# Side-chain changes in a nanobody against an iron-dependent repressor domain

A helical surface that mixes nonpolar and charged side chains poses a chemical problem: a binder must cover the greasy parts without stripping polar groups of water and leaving them unpaired. Here that surface belonged to the iron-dependent repressor N-terminal DNA-binding domain protein from Eubacteriales, and the binder was a nanobody. All structures and binding outcomes below were computed, and none was measured.

Target: MLTYAQKKYLFAIYRLGQTGGVISSSDVSRLVGVSKASTVKMTQRLSDEGYILKEPYGKISLTDAGIKASSALFSSCLILCDFLKNRVGIDEKEADEDAVRIVAQVSENTVDKLVRFALGDAVNA

Starting nanobody: QVQLQESGGGLVQAGGSLRLSCAASGRTFSTIFFGWFRQAPGKEREFVATVVTPIDEPVYADFVKGRFTLSRDNAKNMVYLQMNSLKPEDTAVYYCGALASTRNAKSARTYNYWGQGTQVTVSS

Folding the sequences together gives this model.
């Protein structure tokens, strides 16, 4: 089971990979907002658990398992962010931050039910 | 930007099967729905099927009646449409679309990105 910290790092790595550039531990440290030492420790743990690969010249990439885990989490975050903005009326920046907090810290069952609730209108309209 | 490329279309006899593929690339991280639509000459794009991550529960148009199955391979950014028991009225250009919001996934007007389409022709 992924911890909150692991989910934050996977979100960051996934987002950086979507820009098409090289993913470095420095970029991850800046995006997550933590020390380089914390980033090295966590990226080693994610590598040991099979979610990322550490490549030559400080590059990081997602494994197939890493992509699967991060895309599912990221999709839930996007869905909840849109719901918070457009149905609840939360400001965009706050909605983005709170969606990440919900997906990363709330139980998987609750997140799943919230996501399903938020999607009800999109597929039943 | 999201790029979508369909493949797998062709000519098939009524009752036959085809499997369509959609390869997604680019900035796919904001995509909430992947959908299949079709367009016959002189008609508007018609909803066929859509699916959302993370639920992975497809929704189908009524005319599908169990004949088509939408599936995904998230690791490869692939979306598939298995089409069985094909009828001449299924003849159309089939399009893959990507939608970056939770609004009306059955309407072509809401989708942000489209592939070039793949022709499916079902002979009687």
């Amino acid at each position: 089971m992924l911890t909150y910290a692991q989910k934050k790092y996977l979100f960051a790595i996934y987002r950086l990979g979507q820009t098409g550039g090289v993913i470095s531990s420095s970029d991850v440290s800046r995006l997550v907002g933590v020390s380089k030492a914390s980033t090295v420790k966590m990226t080693q743990r994610l590598s040991d658990e099979g979610y990322i690969l550490k490549e030559p010249y400080g590059k990081i990439s997602l494994t197939d398992a890493g992509i699967k885990a991060s895309s599912a989490l990221f999709s839930s975050c996007l869905i909840l962010c849109d719901f918070l903005k457009n149905r609840v009326g939360i400001d965009e920046k706050e909605a983005d931050e709170d969606a990440v907090r919900i997906v990363a810290q709330v139980s998987e069952n609750t997140v799943d039910k919230l996501v399903r609730f938020a999607l009800g209108d999109a597929v039943n309209a | 930007q999201v790029q979508l490329q369909e493949s797998g279309g062709g000519l098939v006899q009524a009752g036959g099967s085809l499997r369509l593929s959609c390869a997604a690339s680019g900035r796919t991280f904001s995509t909430i729905f992947f959908g299949w639509f079709r367009q016959a000459p002189g008609k508007e794009r018609e909803f066929v099927a859509t699916v959302v991550t993370p639920i992975d529960e497809p929704v189908y148009a009524d005319f599908v009646k169990g004949r088509f199955t939408l599936s995904r391979d998230n690791a490869k950014n692939m979306v598939y449409l298995q089409m069985n028991s094909l009828k001449p009225e299924d003849t159309a250009v089939y399009y893959c679309g990507a939608l970056a919001s939770t609004r009306n996934a059955k309407s072509a007007r809401t989708y942000n990105y489209w592939g070039q389409g793949t022709q499916v022709t079902v002979s009687s």

Each variant was compared with the parent, meaning the best design up to that point. Changes always refer to the nanobody, which is numbered sequentially rather than by an antibody convention. Its binding loops are CDR1, CDR2 and CDR3.

## 1. Positions 32, 53, 54 and 102

Changing isoleucine 32 and threonine 53 to tryptophan, proline 54 to phenylalanine and threonine 102 to methionine reduced predicted binding. No reliable complex emerged. In the parent, Ile32, Pro54 and Thr102, from CDR1, CDR2 and CDR3 respectively, converged on target Ile79, while Thr53 grazed target Ser75. The larger side chains may have crowded this patch, and methionine could not reproduce the threonine hydroxyl's hydrogen bond to target Asp82.

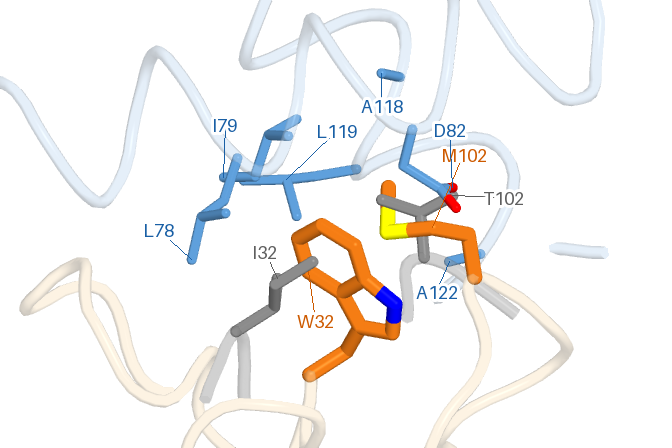
Threonine 102 to methionine and isoleucine 32 to tryptophan near target Leu78, Ile79 and Asp82, with old side chains gray, new ones orange and target residues blue. The close-ups each come from a single predicted structure, whose polar contacts are dashed; the text follows the consensus of the predictions, so the two can differ.

## 2. Positions 33, 57 and 104

A variant changing phenylalanine 33 to isoleucine, glutamate 57 to aspartate and asparagine 104 to tyrosine ranked lower. Its placement was uncertain. Phe33 had covered target Leu119, Ala122 and Val123, Glu57 had formed a salt bridge with target Arg116, and Asn104 had only brushed target Ala122. Losing the ring or shortening the acid could each have contributed.

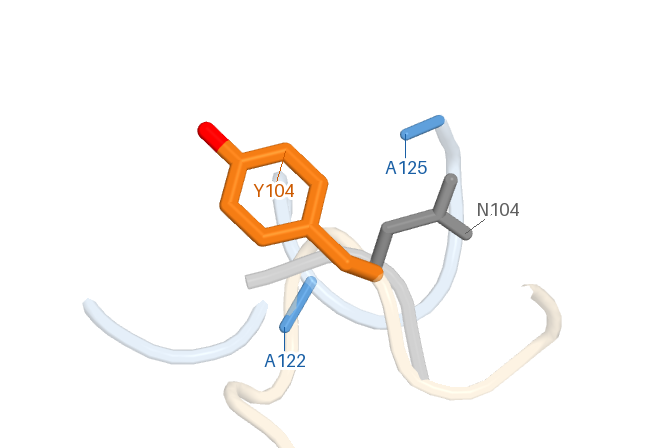
Asparagine 104 to tyrosine near target Ala122 and Ala125, with the variant overlaid on the parent's pose.

## 3. Position 33

Changing phenylalanine 33 to tyrosine left predicted binding essentially unchanged. The ring kept its contacts with target Leu119, Ala122 and Val123, and gained a hydrogen bond to the Leu119 backbone. That bond may only have repaid the cost of removing water from the new hydroxyl. Phenylalanine was retained.

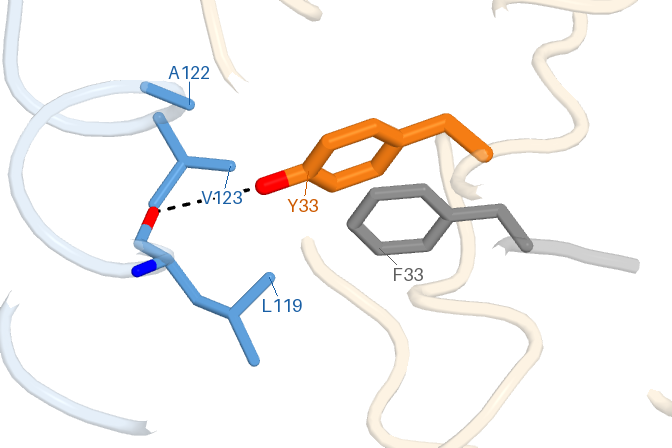
Phenylalanine 33 to tyrosine beside target Leu119, Ala122 and Val123.

## 4. Positions 52 to 55

Changing valine 52 to isoleucine, threonine 53 to valine, proline 54 to alanine and isoleucine 55 to leucine improved predicted binding. The longer Ile52 reached target Val123 as well as Leu119, but CDR2 otherwise touched less. Val53 made no steady contact, Ala54 kept only Ser75 of proline's target neighbors Ser75, Ser76 and Ile79, and Leu55 kept Arg116 while losing Val115 and Leu119. The loop may have settled more comfortably, although no single change could be credited. All four were carried forward.

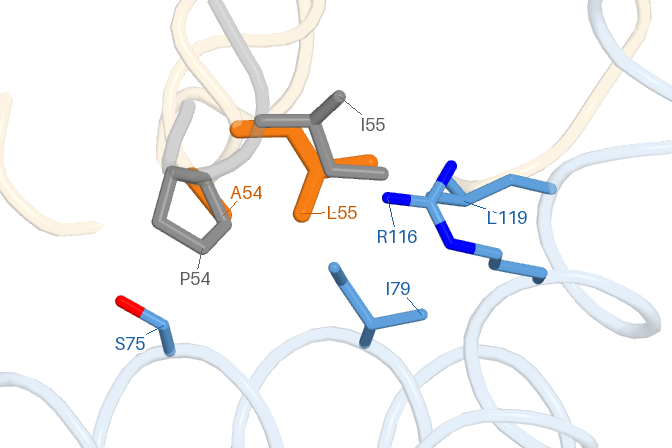
Proline 54 to alanine and isoleucine 55 to leucine near target Ser75, Ile79, Arg116 and Leu119, with the old binder overlaid on the new pose.

## 5. Positions 99 and 107

With leucine 99 changed to lysine and serine 107 to threonine, the nanobody was predicted to bind more tightly. Neither CDR3 position held a steady target contact before or after, suggesting an indirect effect. Elsewhere, binder Leu55, Asn74 and Ala105 gained contacts with target Asp112, Lys68 and Val123, respectively, while binder Phe33 left target Leu119. This variant became the parent.

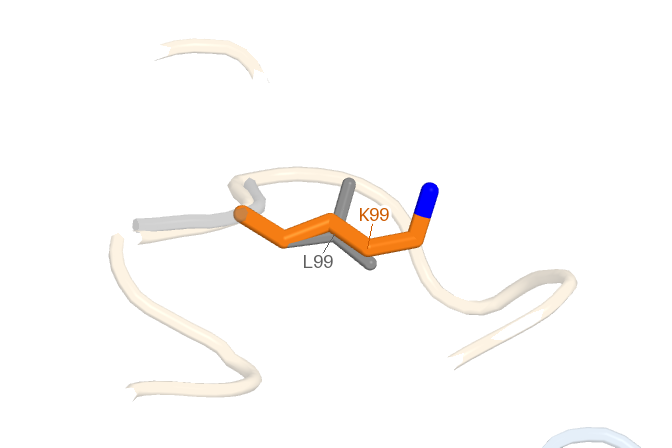
Leucine 99 to lysine, with the old binder overlaid on the new pose and no target residue near enough to draw.

## 6. Position 54

Changing alanine 54 to threonine made the design rank far lower. In the parent, this CDR2 alanine lay against target Ser75 and Ser76, with a backbone hydrogen bond to Ser75. The variant had no dependable binding geometry, perhaps because a branched side chain did not fit so near the helix.

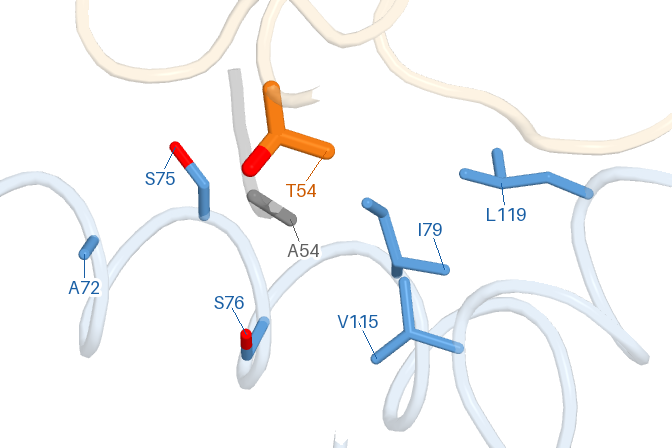
Alanine 54 to threonine among target Ala72, Ser75, Ser76 and Ile79.

## 7. Position 57

The change of glutamate 57 to threonine was expected to hurt binding severely. The CDR2 salt bridge to target Arg116 gave way to a glancing contact. Threonine is short and neutral, so the loss probably reflected a need for charge, reach or both.

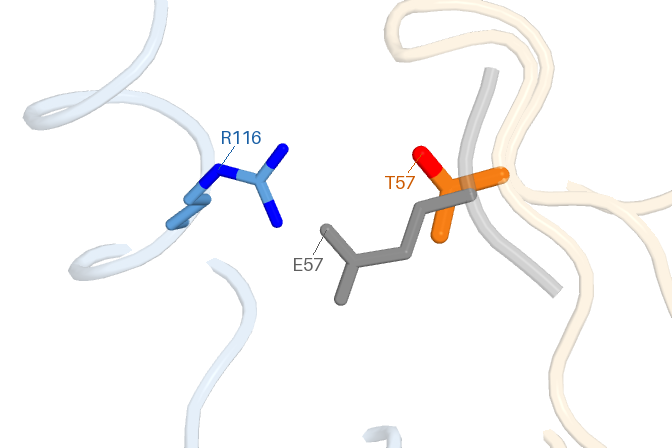
Glutamate 57 to threonine opposite target Arg116.

## 8. Position 54

When alanine 54 was changed to glutamate, predicted binding fell sharply. The complex could not be modelled with confidence. The close approach to target Ser75 and Ser76 had accommodated alanine and, earlier, proline, but probably left little room for a long, charged side chain and its water.

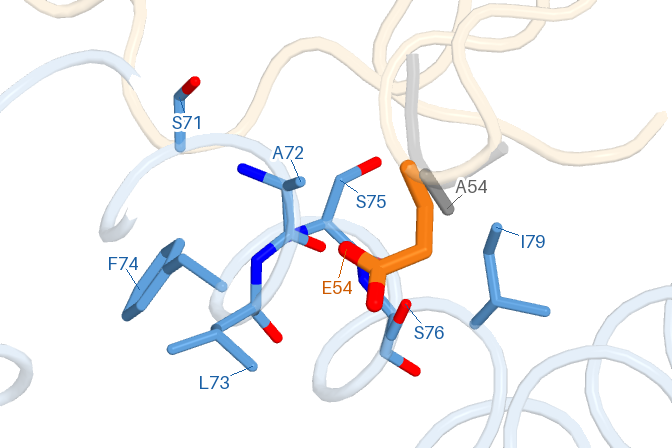
Alanine 54 to glutamate near target Ala72, Ser75, Ser76 and Ile79, with the variant overlaid on the parent's pose.

## 9. Positions 33 and 55

Changing phenylalanine 33 to aspartate and leucine 55 to phenylalanine greatly reduced predicted binding. No convincing pose remained. Phe33 had rested on target Val123, a poor partner for a carboxylate, and Leu55 on target Asp112, Val115 and Arg116, where a rigid ring might not fit. The two effects could not be separated.

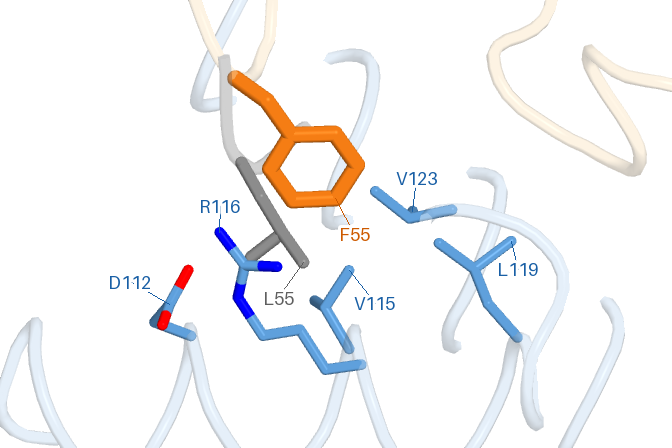
Leucine 55 to phenylalanine near target Asp112, Val115 and Arg116.

## 10. Positions 54 and 59

The variant changing alanine 54 to valine and valine 59 to alanine ranked much lower. Its position on the target was unresolved. Valine is branched like threonine and may likewise have crowded target Ser75 and Ser76, while shortening residue 59 could have weakened its packing on target Val123.

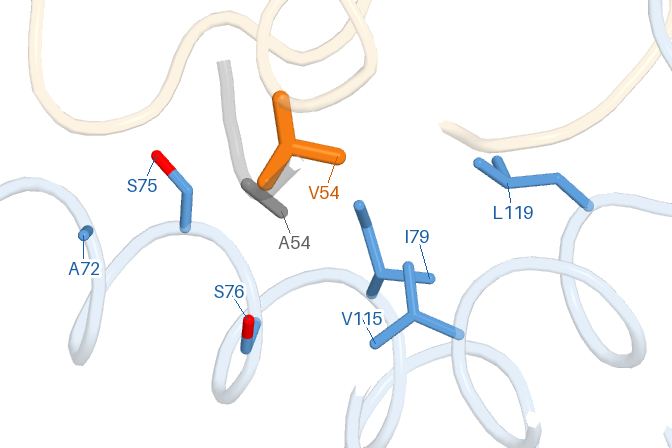
Alanine 54 to valine among target Ala72, Ser75, Ser76 and Ile79.

## 11. Positions 32, 33 and 106

After changing isoleucine 32 to alanine, and both phenylalanine 33 and lysine 106 to arginine, the nanobody was predicted to bind far more weakly. It lacked a trustworthy pose. Ile32 and Phe33 had covered target Ile79 and Val123, respectively, and Lys106 had hydrogen-bonded to the Val123 backbone. Removing nonpolar cover from CDR1 was a plausible cause, though it was not isolated.

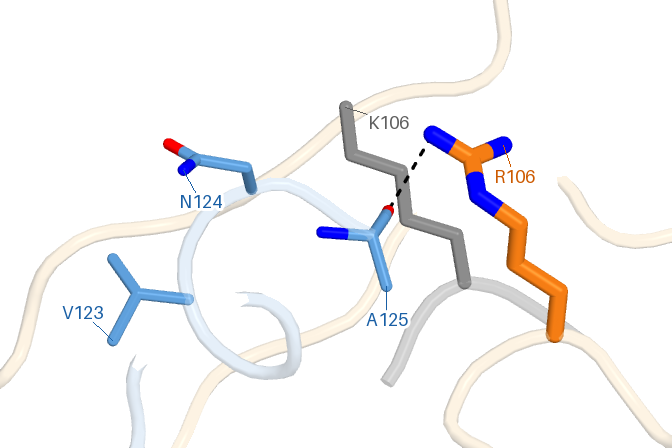
Lysine 106 to arginine near target Val123, Asn124 and Ala125.

## 12. Position 55

Changing leucine 55 to aspartate caused a large drop in predicted binding. The variant could not be placed reliably. Leucine had packed against target Asp112, Val115 and Arg116. Although the arginine offered an opposite charge, aspartate probably sacrificed nonpolar packing and risked repulsion from Asp112.

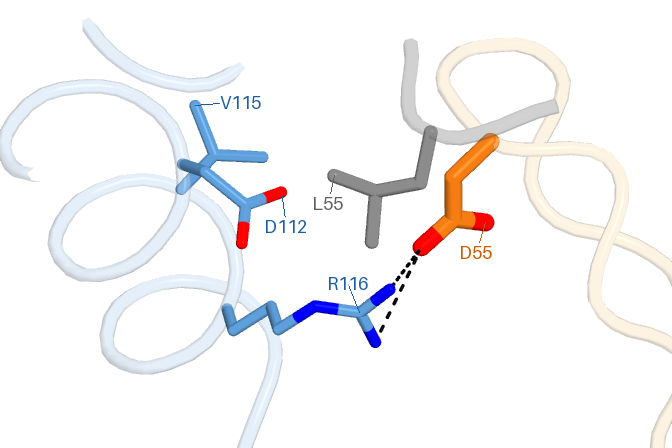
Leucine 55 to aspartate beside target Asp112, Val115 and Arg116.

## 13. Positions 104, 108 and 110

Changing asparagine 104 to lysine, alanine 108 to proline and threonine 110 to asparagine made the design rank higher. Residue 104 went from brushing target Ala122 to forming a backbone-to-backbone hydrogen bond with it, while residues 108 and 110 still had no steady contact. Binder Arg103 gained a salt bridge to target Asp121 and a hydrogen bond to the Leu119 backbone, despite approaching the like-charged Arg87. These gains suggested a better-positioned CDR3, and all three changes were kept.

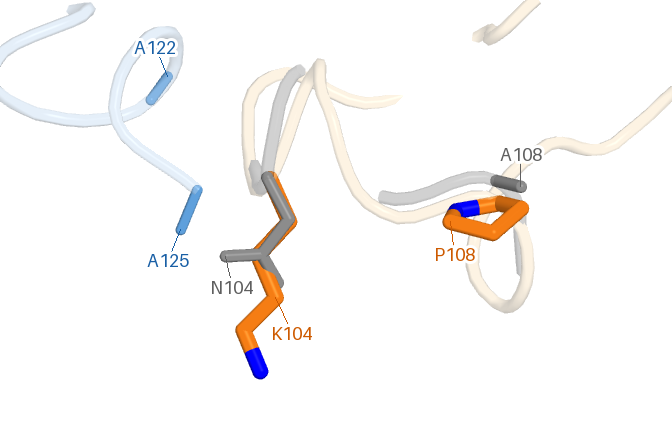
Asparagine 104 to lysine and alanine 108 to proline, shown with target Ala122 and Ala125.

## 14. Positions 28, 53 and 102

Together, changing threonine 28 to glycine, valine 53 to leucine and threonine 102 to tryptophan strongly reduced predicted binding. No credible complex was obtained. Thr28 had hydrogen-bonded to target Gln18, Val53 had packed on target Ser75, and Thr102 had engaged target Ile79 and Asp82. Lost hydroxyls and added bulk were both possible causes.

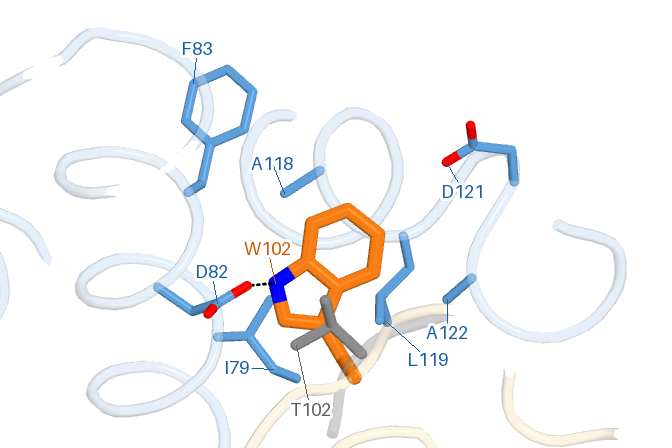
Threonine 102 to tryptophan near target Ile79, Asp82 and Phe83.

## 15. Position 52

The change of isoleucine 52 to proline was expected to hurt binding. This CDR2 residue traded target Val123 for Leu119, and the whole nanobody shifted. Binder Phe33 and Leu55 also gained contact with Leu119, but Thr28 and Phe29 lost hydrogen bonds to target Gln18, and Phe29 left target Tyr14. Proline's constrained backbone may have tilted the binder at CDR1's expense.

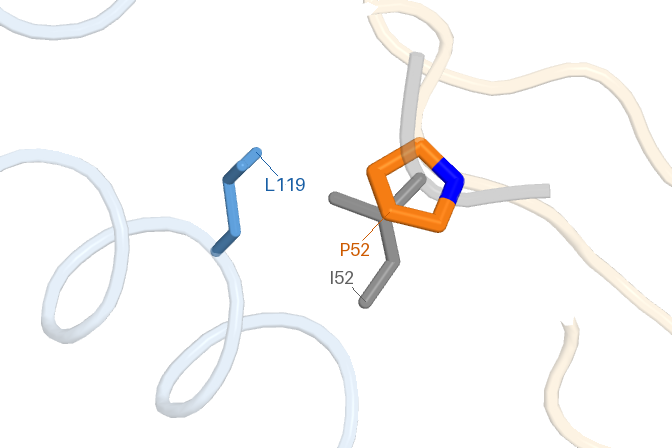
Isoleucine 52 to proline beside target Leu119, with the old binder overlaid on the new pose.

## 16. Position 29

Changing phenylalanine 29 to methionine improved predicted binding. This CDR1 residue still packed on target Tyr14, Gln18 and Phe74 and kept its backbone hydrogen bond to Gln18. Binder Val53 gained target Ser71, and framework Asn74 gained a backbone hydrogen bond to target Asp64. Against this, binder Asp73 neared the like-charged Asp64, and the Thr28 side chain and Ala54 backbone each lost a hydrogen bond. Flexible methionine may have eased the fit, but the contacts did not clearly explain the gain. The change was kept.

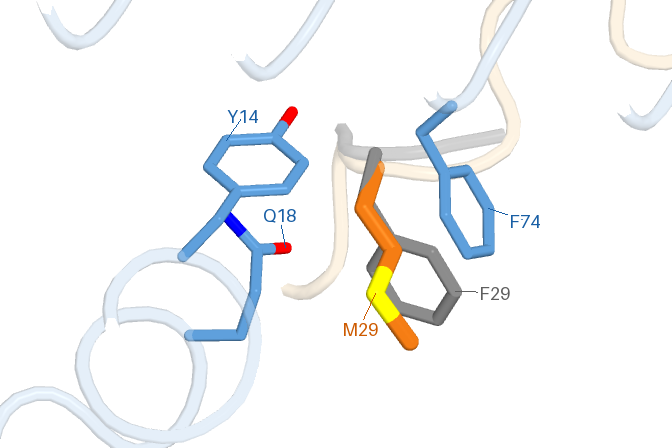
Phenylalanine 29 to methionine against target Tyr14, Gln18 and Phe74.

## The resulting design

The best design combined the changes from variants 4, 5, 13 and 16. It ranked far higher than the starting nanobody, and its interface was predicted with confidence.

Final nanobody: QVQLQESGGGLVQAGGSLRLSCAASGRTMSTIFFGWFRQAPGKEREFVATVIVALDEPVYADFVKGRFTLSRDNAKNMVYLQMNSLKPEDTAVYYCGAKASTRKAKTPRNYNYWGQGTQVTVSS

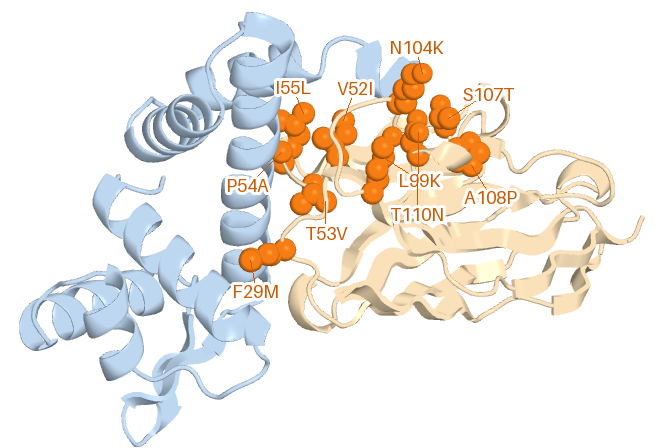
The final complex, with the target pale blue, the binder pale orange and side chains that differ from the start as orange spheres.

## What the predictions favor

The predictions favored moderately sized nonpolar side chains across CDR1 and CDR2: Met29 against target Tyr14 and Phe74, Ile32 against Leu78 and Ile79, Leu55 against Val115 and Arg116, and Ile52 and Val59 against Val123. Binder position 33, also facing Val123, accepted phenylalanine or tyrosine. Position 54 was best kept compact beside target Ser75 and Ser76.

Among polar contacts, the clearest preference was for binder Glu57 opposite target Arg116. The final model also paired binder Asp56 with target Lys68, Thr102 with Asp82 and Arg103 with Asp121, while the backbone of binder residues 104 to 106 hydrogen-bonded to the target's C-terminal end. None of these pairings was tested alone.

The predictions argued against threonine or glutamate at binder position 54, aspartate at 55, proline at 52 and threonine at 57. Bulk at 32, 53 or 102 and charge at 33 also appeared unfavorable, though only in combination with other changes.